Target, toxin YafO: MPIVTITPRYKDNGVYRKYAAKLSAALNGSSLSGYVGKFADFRNSAIARQSFIEKVHIRTPNEKPWDGETRQAVRVSDNFLVFCKHCMYDDYYQILAIITPDAHARSAALLPILADMAETYFHSLSLKELAGLDQF

Starting minibinder: EKPIDLLTKEELREFRKFQKVFVNYAYTGDDKEALEELKKIAPNLTPKVIIAAFINTGERGKKEYKDHEKFEKTFARFKELVEEAIEEAKQ

The predicted pose of the binder on its target:
């Protein structure tokens, strides 16, 4: 069962914690928040691939959520919730950043920084250390 | 208890180097590039790390790849490249 965590820099951020719960529910298949949209990868980035970094399109708290009848696959936005899947323990995920506004234009420059965060604070963790993180 | 659970922090770093090469190879299919990268890391790949890496990569690939036949061919070829790089390191 997917377990969502948050990178240390944002672990106490209330907005990040709300999106962590929403991401967990989407990954577990229990519910799909109106603020959560299309899942996608960074297909042309070796750095993202090597750190298992993906994204999901989101609506921000100040935006109108997608209508429940809108299919997830067409829920696109210029705001990304960027996360990664653990390199060894693939039930674990970690939120790295919320990129808004202009996420499409800003992502390429941020990916090296986000990959370094993922390698330093997530991929390096043992199962015992992962179990000690706040979980959603 | 899985082989990756028994790796030290140092061995985990070497496992991660191996994994990064495979992840890129699974995308590009570029044998020459993969072999060159494997030659850089092969001197530090102990039998313990290699066994853990092969098992973990195989198990994860079965869960993550939609086309299992393509994954098996890609991984079989990658293992051949790993063996080649290791053999060169002994010389």

All structures and effects on binding described here are computed, not measured, and may be mistaken.

## Candidate 1: the first helix

Arg13→Lys, Gln19→Leu, Tyr25→Phe and Tyr27→Phe go into the starting binder together, and predicted affinity falls sharply. Leu19 still lies against target Phe52 and Cys87 but cannot make glutamine's hydrogen bond to the Cys87 backbone. Phe27 likewise lacks the hydroxyl that bonded to the backbone of target Arg43. Hydrogen bonds to target Gln50 and Tyr89 also disappear, while binder positions 13 and 25 make no lasting contact. The lost polar contacts are a plausible cause.

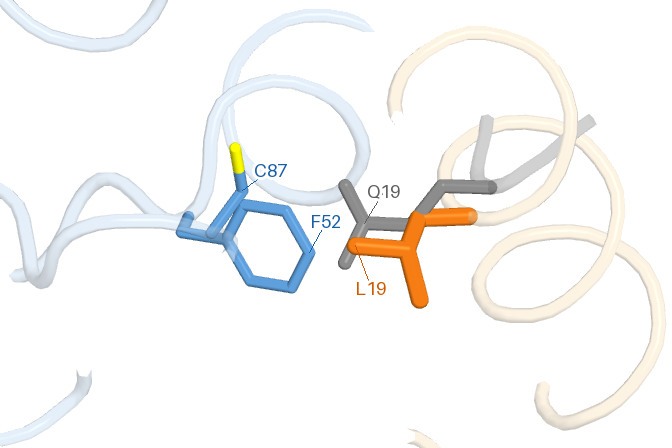
Binder Gln19→Leu beside target Phe52 and Cys87, with the old side chain gray, the new one orange and target residues blue. These views use one predicted model apiece and draw its polar contacts as dashes; a bond that most other predictions lack is treated as absent in the text.

## Candidate 2: position 19

With Gln19→Ile alone, the binder greatly underperforms the starting design in silico. Isoleucine keeps contact with target Phe52 but loses Cys87, including the backbone hydrogen bond. Binder Asp5 and Lys20 also lose their bonds to target Tyr89 and Gln50. As with leucine, hydrophobic contact seems a poor replacement for glutamine's amide.

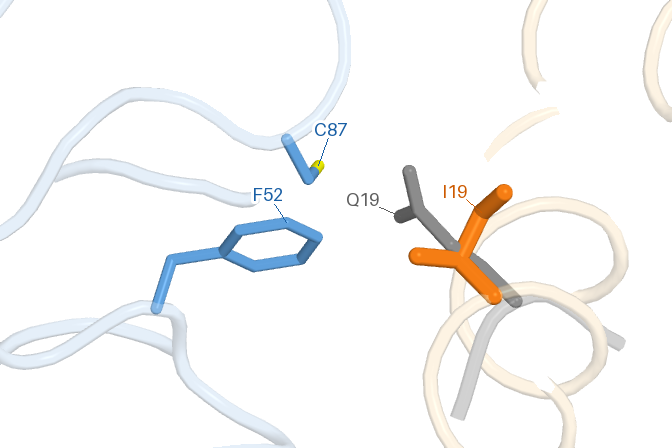
Binder Gln19→Ile with target Phe52 and Cys87.

## Candidate 3: loop positions

Predicted affinity rises with Lys2→Arg, Ile4→Val and Asp30→Asn, and this candidate becomes the current lead. Where lysine had no stable partner, Arg2 hydrogen-bonds to the backbone of target Met88 and rests against Tyr89. The smaller Val4 keeps target Met88 but gives up Tyr89, which binder Asp5 now leans on. Position 30 stays off the interface. Arginine's new contacts may explain the gain, though its effect is not isolated.

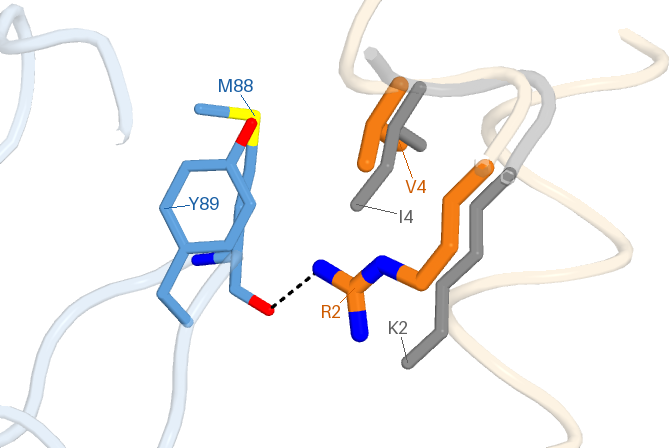
Binder Ile4→Val and Lys2→Arg with target Met88 and Tyr89.

## Candidate 4: position 53

Ala53→Leu outperforms the current lead in silico and is carried forward. Neither residue, in the binder's third helix, makes a lasting target contact, so the effect is probably indirect. The larger side chain may adjust how the helix sits: nearby Asn56 gains a hydrogen bond to the backbone of target Cys87. Binder Val4 also takes over from Arg2 and Asp5 in nestling against target Tyr89, while binder Asn24 loses its bond to target Arg49.

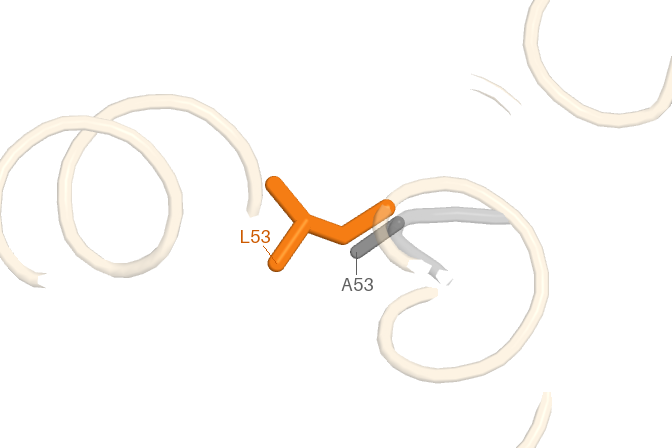
Binder Ala53→Leu, with no target residue near enough to draw.

## Candidate 5: along the first helix

Combining Lys9→Thr, Arg16→Trp, Asn24→Glu and Tyr27→Asp makes predicted affinity fall steeply. The binder can no longer be placed reliably, so only the old contacts offer clues. In the current lead, Lys9 and Arg16 form salt bridges with target Glu129 and Glu119, and Tyr27 lies against target Arg49. Removing positive charges that face acidic residues probably hurts, as may losing the aromatic ring.

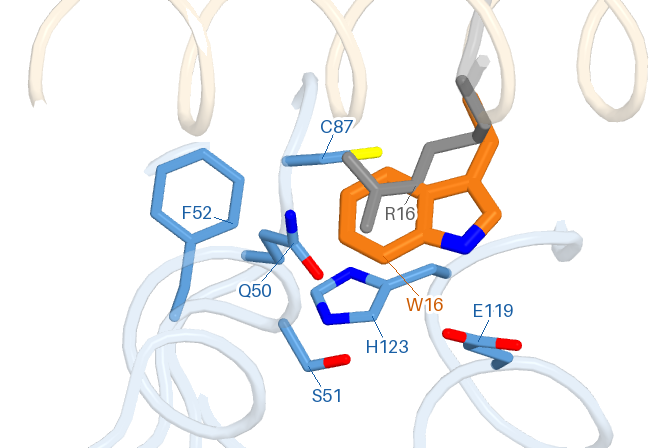
Binder Arg16→Trp with target Gln50, Ser51, Phe52, Cys87, Glu119 and His123.

## Candidate 6: the N-terminal loop and position 44

The candidate carrying Arg2→Lys, Val4→Gln, Leu7→Ile and Asn44→Gly underperforms by a wide margin in silico. Lys2 loses arginine's bond to the backbone of target Met88. Gln4 touches Met88 and bonds through its own backbone to target Tyr89, but binder Asp5 stops bonding to that tyrosine. Ile7 only grazes the target. Gly44 is off the interface, though glycine could destabilize the second helix.

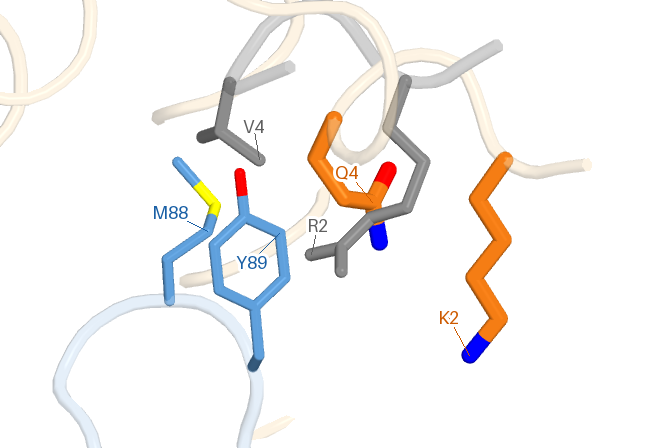
Binder Val4→Gln and Arg2→Lys with target Met88 and Tyr89.

## Candidate 7: positions 5, 24 and 27

Asp5→Val, Asn24→Ile and Tyr27→Ala bring a large fall in predicted affinity. The binder's N-terminal loop changes its grip: Val5 and Leu7 bond through their backbones to target Tyr89, while Arg2 and Val4 let go of target Met88. Ala27 loses tyrosine's bond to target Arg43 and scarcely reaches Arg49. New contacts, including Ile24 against target Gln50, apparently do not compensate.

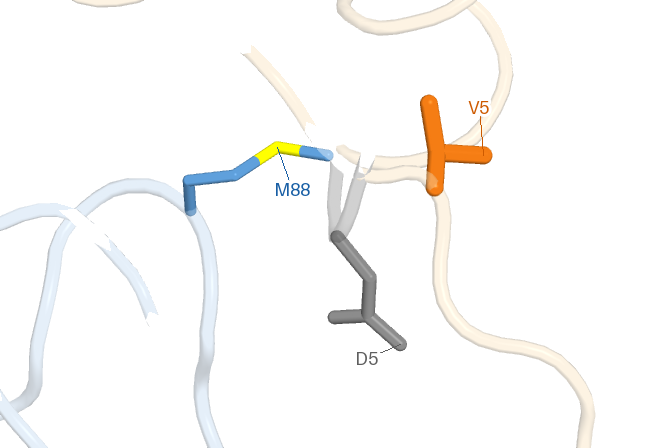
Binder Asp5→Val near target Met88, with the old binder laid onto the new pose.

## Candidate 8: positions 11, 12, 36 and 74

With Glu11→Asp, Leu12→Ile, Glu36→Lys and Thr74→Ile, predicted affinity rises, and all four substitutions join the current lead. Of these positions only 12 steadily meets the target, and isoleucine sits against target Met88 and Ser124 just as leucine did. Elsewhere, the backbone of binder Lys20 loses its bond to target Gln50. The contacts do not explain this gain.

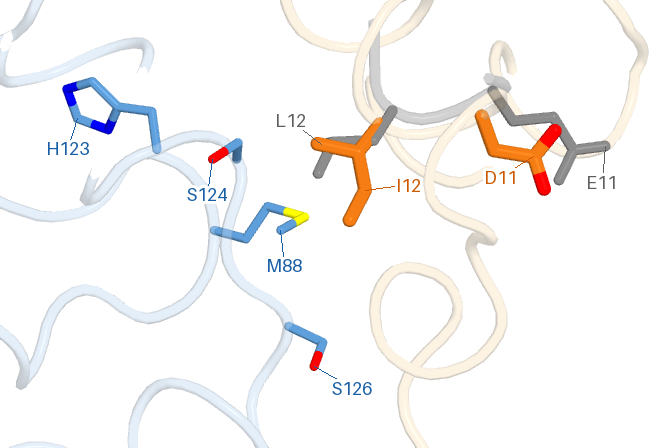
Binder Leu12→Ile and Glu11→Asp with target Met88, His123, Ser124 and Ser126.

## Candidate 9: positions 2, 4, 11 and 37

Together, Arg2→Lys, Val4→Ile, Asp11→Glu and Glu37→Gln underperform the current lead in silico. Ile4 reproduces valine's contacts with target Met88 and Tyr89, and binder positions 11 and 37 have no regular partner. The visible difference is that Lys2 lacks the hydrogen bond to the Met88 backbone, which suggests that arginine's longer side chain and guanidinium group suit this site better.

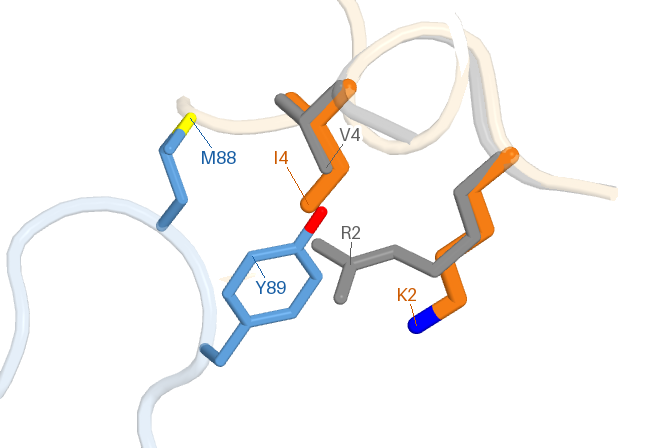
Binder Val4→Ile and Arg2→Lys with target Met88 and Tyr89.

## Candidate 10: positions 5, 23, 60 and 63

Predicted affinity falls heavily with Asp5→Ala, Val23→Leu, Arg60→Leu and Lys63→Leu, and no dependable model of the complex emerges. In the current lead, Asp5 bonds to target Tyr89, Arg60 bonds to the backbone of target His86 and Cys87, and Lys63 pairs with target Asp90. Nonpolar side chains can do none of this. Leu23 might also crowd target Arg49, Gln50 and Phe52, where valine fits.

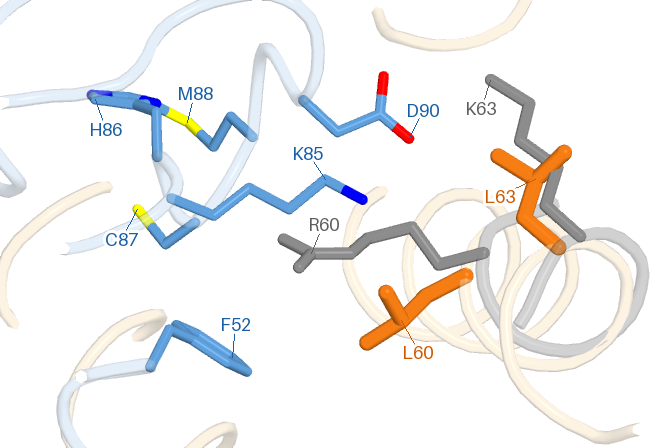
Binder Arg60→Leu and Lys63→Leu, laid onto the earlier design's pose, with target Phe52, Lys85, His86, Cys87, Met88 and Asp90.

## Candidate 11: position 12

On its own, Ile12→Lys underperforms in silico. Lysine still touches target Met88 but no longer Ser124. Binder Lys9 loses both its bond to the Ser124 backbone and its salt bridge with target Glu129, and binder Arg16 parts from target His123. A compact hydrophobic residue at position 12 seems to help its helical neighbours stay seated.

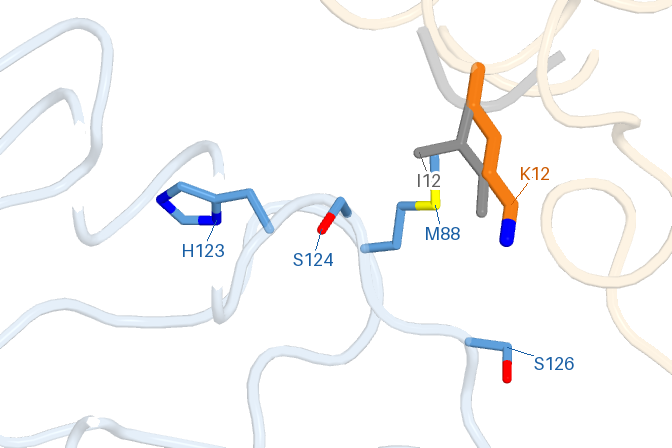
Binder Ile12→Lys with target Met88, His123, Ser124 and Ser126.

## Candidate 12: positions 7, 16 and 64

After Leu7→Ala, Arg16→Met and Glu64→Asp, predicted affinity falls sharply, and the binder's placement becomes uncertain. Methionine retains some of arginine's length but cannot reproduce its salt bridge with target Glu119 or its bond to the backbone of target Gln50. The shorter Asp64 may struggle to reach target Lys85. Binder Leu7 only brushed target Met88, so the lost arginine is a likelier cause, though unproven.

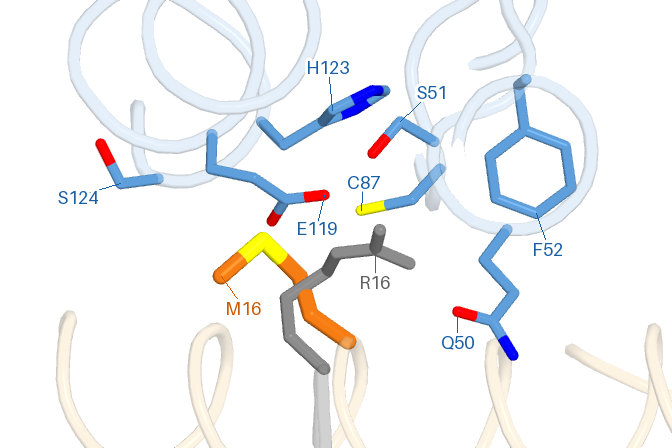
Binder Arg16→Met with target Gln50, Ser51, Phe52, Cys87, Glu119, His123 and Ser124.

## Candidate 13: positions 2, 12, 19 and 20

A binder with Arg2→Val, Ile12→Asn, Gln19→Met and Lys20→Tyr strongly underperforms in silico and finds no well-defined position on the target. The substitutions remove the side chains that bond to the backbone of target Met88 and Cys87, along with Lys20's charge opposite target Glu119. Asn12 also puts a polar group where isoleucine met Met88. Any of these could contribute.

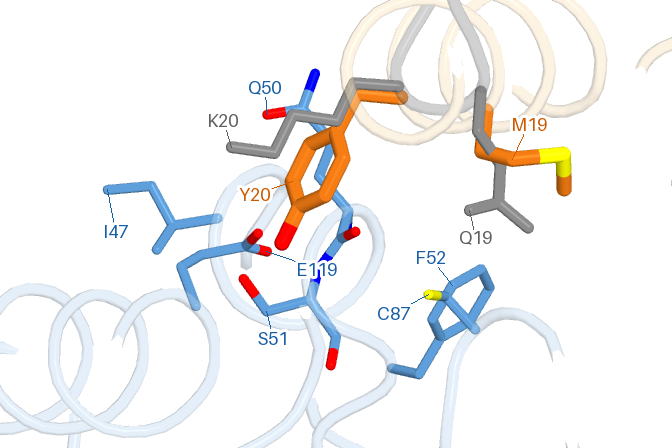
Binder Lys20→Tyr and Gln19→Met, laid onto the earlier design's pose, with target Ile47, Gln50, Ser51, Phe52, Cys87 and Glu119.

## Candidate 14: position 5

The single substitution Asp5→Ser produces a steep fall in predicted affinity. Aspartate hydrogen-bonds to target Tyr89, whereas serine only skims Tyr89 and Leu127. The change spreads: binder Arg2 loses its bond to target Met88, and binder Lys9 and Ile12 release target Ser124. Despite some new contacts, such as a bond from binder Asn56 to the Met88 backbone, aspartate appears important for holding the N-terminal region in place.

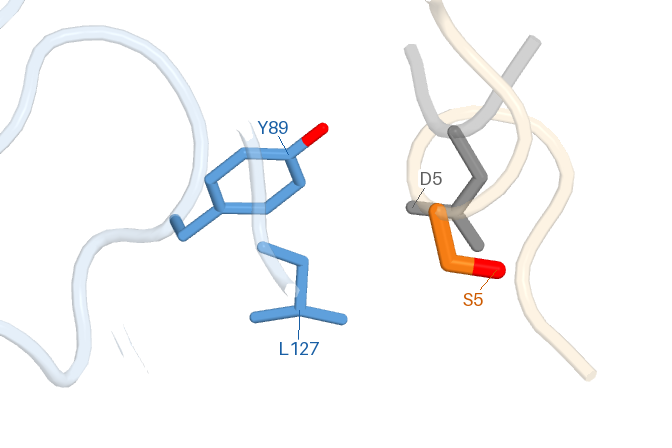
Binder Asp5→Ser with target Tyr89 and Leu127.

## Candidate 15: positions 2, 4 and 73

Predicted affinity falls with Arg2→Lys, Val4→Gln and Lys73→Glu. Gln4 preserves valine's contacts with target Met88 and Tyr89, and position 73, in the binder's fourth helix, is off the interface. Lys2 again misses the Met88 backbone. Binder Asp5 keeps its bond to Tyr89 here, which may be why the loss is smaller than in candidate 6.

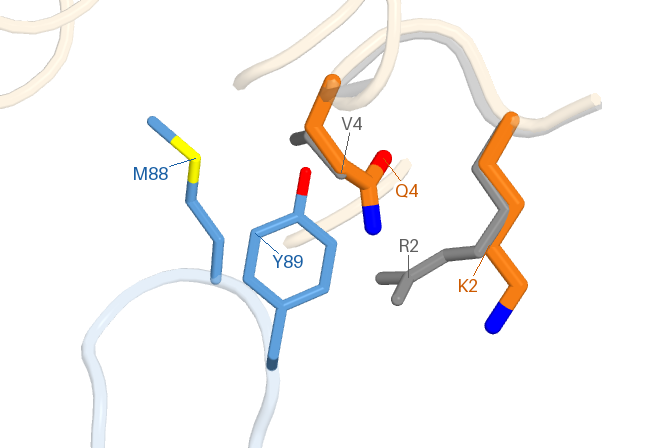
Binder Val4→Gln and Arg2→Lys beside target Met88 and Tyr89.

## Candidate 16: positions 2, 4 and 12

Arg2→Met, Val4→Trp and Ile12→Trp give a binder that greatly underperforms in silico. Met2 has no lasting partner, and Trp4 stays against target Met88 and Tyr89 but loses its backbone hydrogen bond. Trp12 keeps Met88 and trades target Ser124 for His86 and a bond to the His123 backbone. Binder Arg16 and Asn56 lose their links to target His123 and Cys87, respectively, suggesting that the bulky rings disturb the surrounding fit.

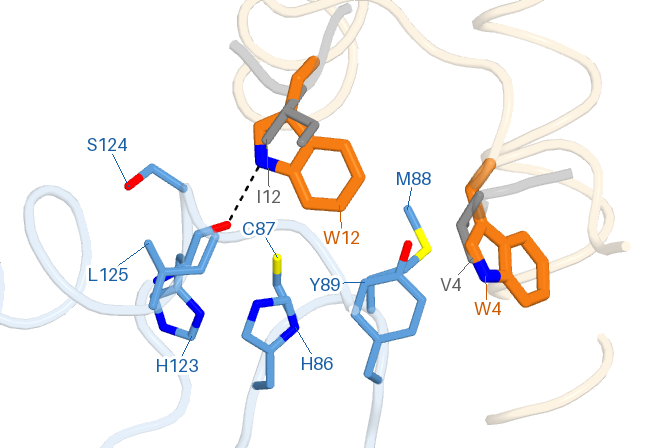
Binder Ile12→Trp and Val4→Trp with target His86, Cys87, Met88, Tyr89, His123, Ser124 and Leu125.

## Candidate 17: charged positions

When Asp5→Ala, Lys9→Gly, Arg16→Leu and Lys20→Met are combined, predicted affinity falls far below that of the current lead. The modelled complex is too uncertain to read. The new side chains cannot form the old salt bridges with target Glu119 and Glu129 or the hydrogen bond to target Tyr89, so lost charge pairing and a looser loop are likely explanations.

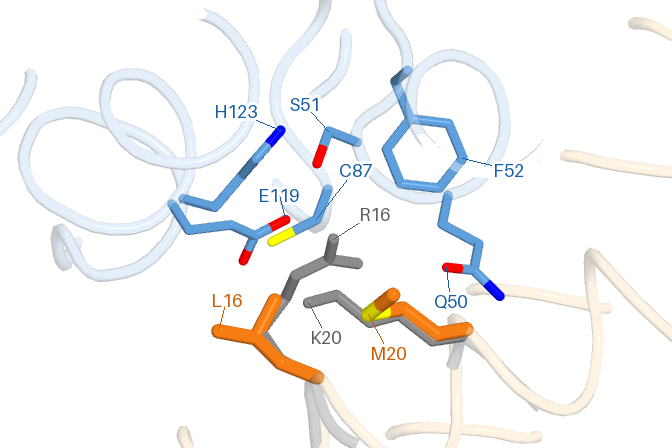
Binder Arg16→Leu and Lys20→Met, laid onto the earlier design's pose, with target Gln50, Ser51, Phe52, Cys87, Glu119 and His123.

## Candidate 18: positions 4, 7, 16 and 27

With Val4→Leu, Leu7→Gly, Arg16→Gly and Tyr27→Arg, the candidate underperforms severely in silico and has no trustworthy bound arrangement. Gly16 removes a side chain that reached target Gln50, Cys87, Glu119 and His123, and may weaken the first helix. Arg27 would also put a positive charge beside target Arg49, where the tyrosine ring lay.

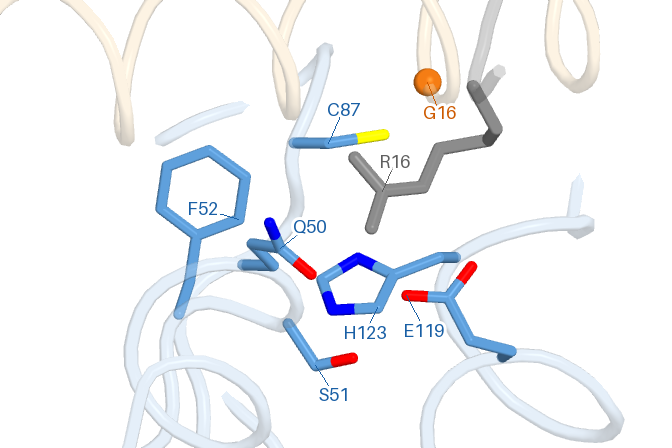
Binder Arg16→Gly with target Gln50, Ser51, Phe52, Cys87, Glu119 and His123.

## Candidate 19: positions 15, 16, 19 and 27

Phe15→Ile, Arg16→Asn, Gln19→Trp and Tyr27→Trp cause a large fall in predicted affinity and leave the binder's position unresolved. Asn16 is short and uncharged, so it cannot form a salt bridge with target Glu119. Trp19 replaces the amide that bonded to target Cys87 with a bulky ring. Contacts with target Met88 and Arg49 may also suffer at positions 15 and 27, but the effects cannot be separated.

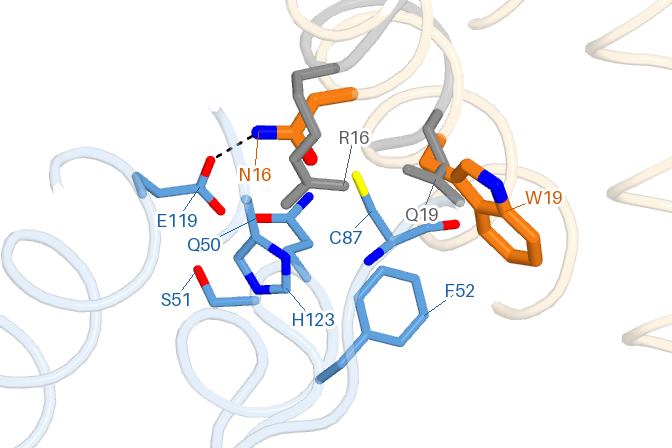
Binder Arg16→Asn and Gln19→Trp with target Gln50, Ser51, Phe52, Cys87, Glu119 and His123.

## The resulting design

Candidate 8 is the best overall and far outperforms the starting design in silico, with a confidently modelled interface. It carries Lys2→Arg, Ile4→Val, Glu11→Asp, Leu12→Ile, Asp30→Asn, Glu36→Lys, Ala53→Leu and Thr74→Ile.

Final sequence: ERPVDLLTKEDIREFRKFQKVFVNYAYTGNDKEALKELKKIAPNLTPKVIIALFINTGERGKKEYKDHEKFEKIFARFKELVEEAIEEAKQ

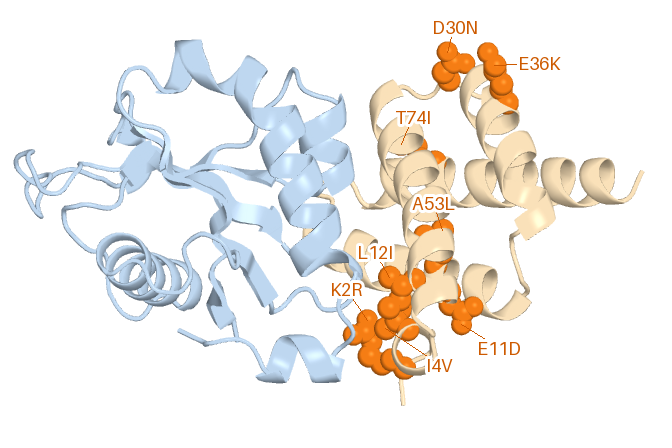
The whole final complex, with the target pale blue, the binder pale orange and side chains that differ from the start as orange spheres.

## What YafO wants from a binder

The predictions favor a binder that surrounds the target loop from His86 to Asp90 and hydrogen-bonds to its backbone, here through binder Arg2, Gln19, Asn56 and Arg60. Single substitutions give the clearest support to glutamine at 19, aspartate at 5 facing target Tyr89, and isoleucine over lysine at 12. Binder Val4, Ile12 and Phe15 provide hydrophobic cover for target Met88, while Val23 and Tyr27 lie against target Arg49. Away from direct contact, leucine is favored over alanine at 53.

The favored designs also match charges: binder Arg16 and Lys20 face target Glu119, and binder Lys9, Lys63 and Glu64 face target Glu129, Asp90 and Lys85, respectively. Every candidate lacking Arg16 does far worse in silico, although each has other substitutions too.

The predictions argue against trading these polar side chains for hydrophobic ones, putting serine at 5 or placing lysine at 12. With less certainty, because the substitutions come in groups, they also disfavor lysine at 2 and tryptophan at 4 and 12.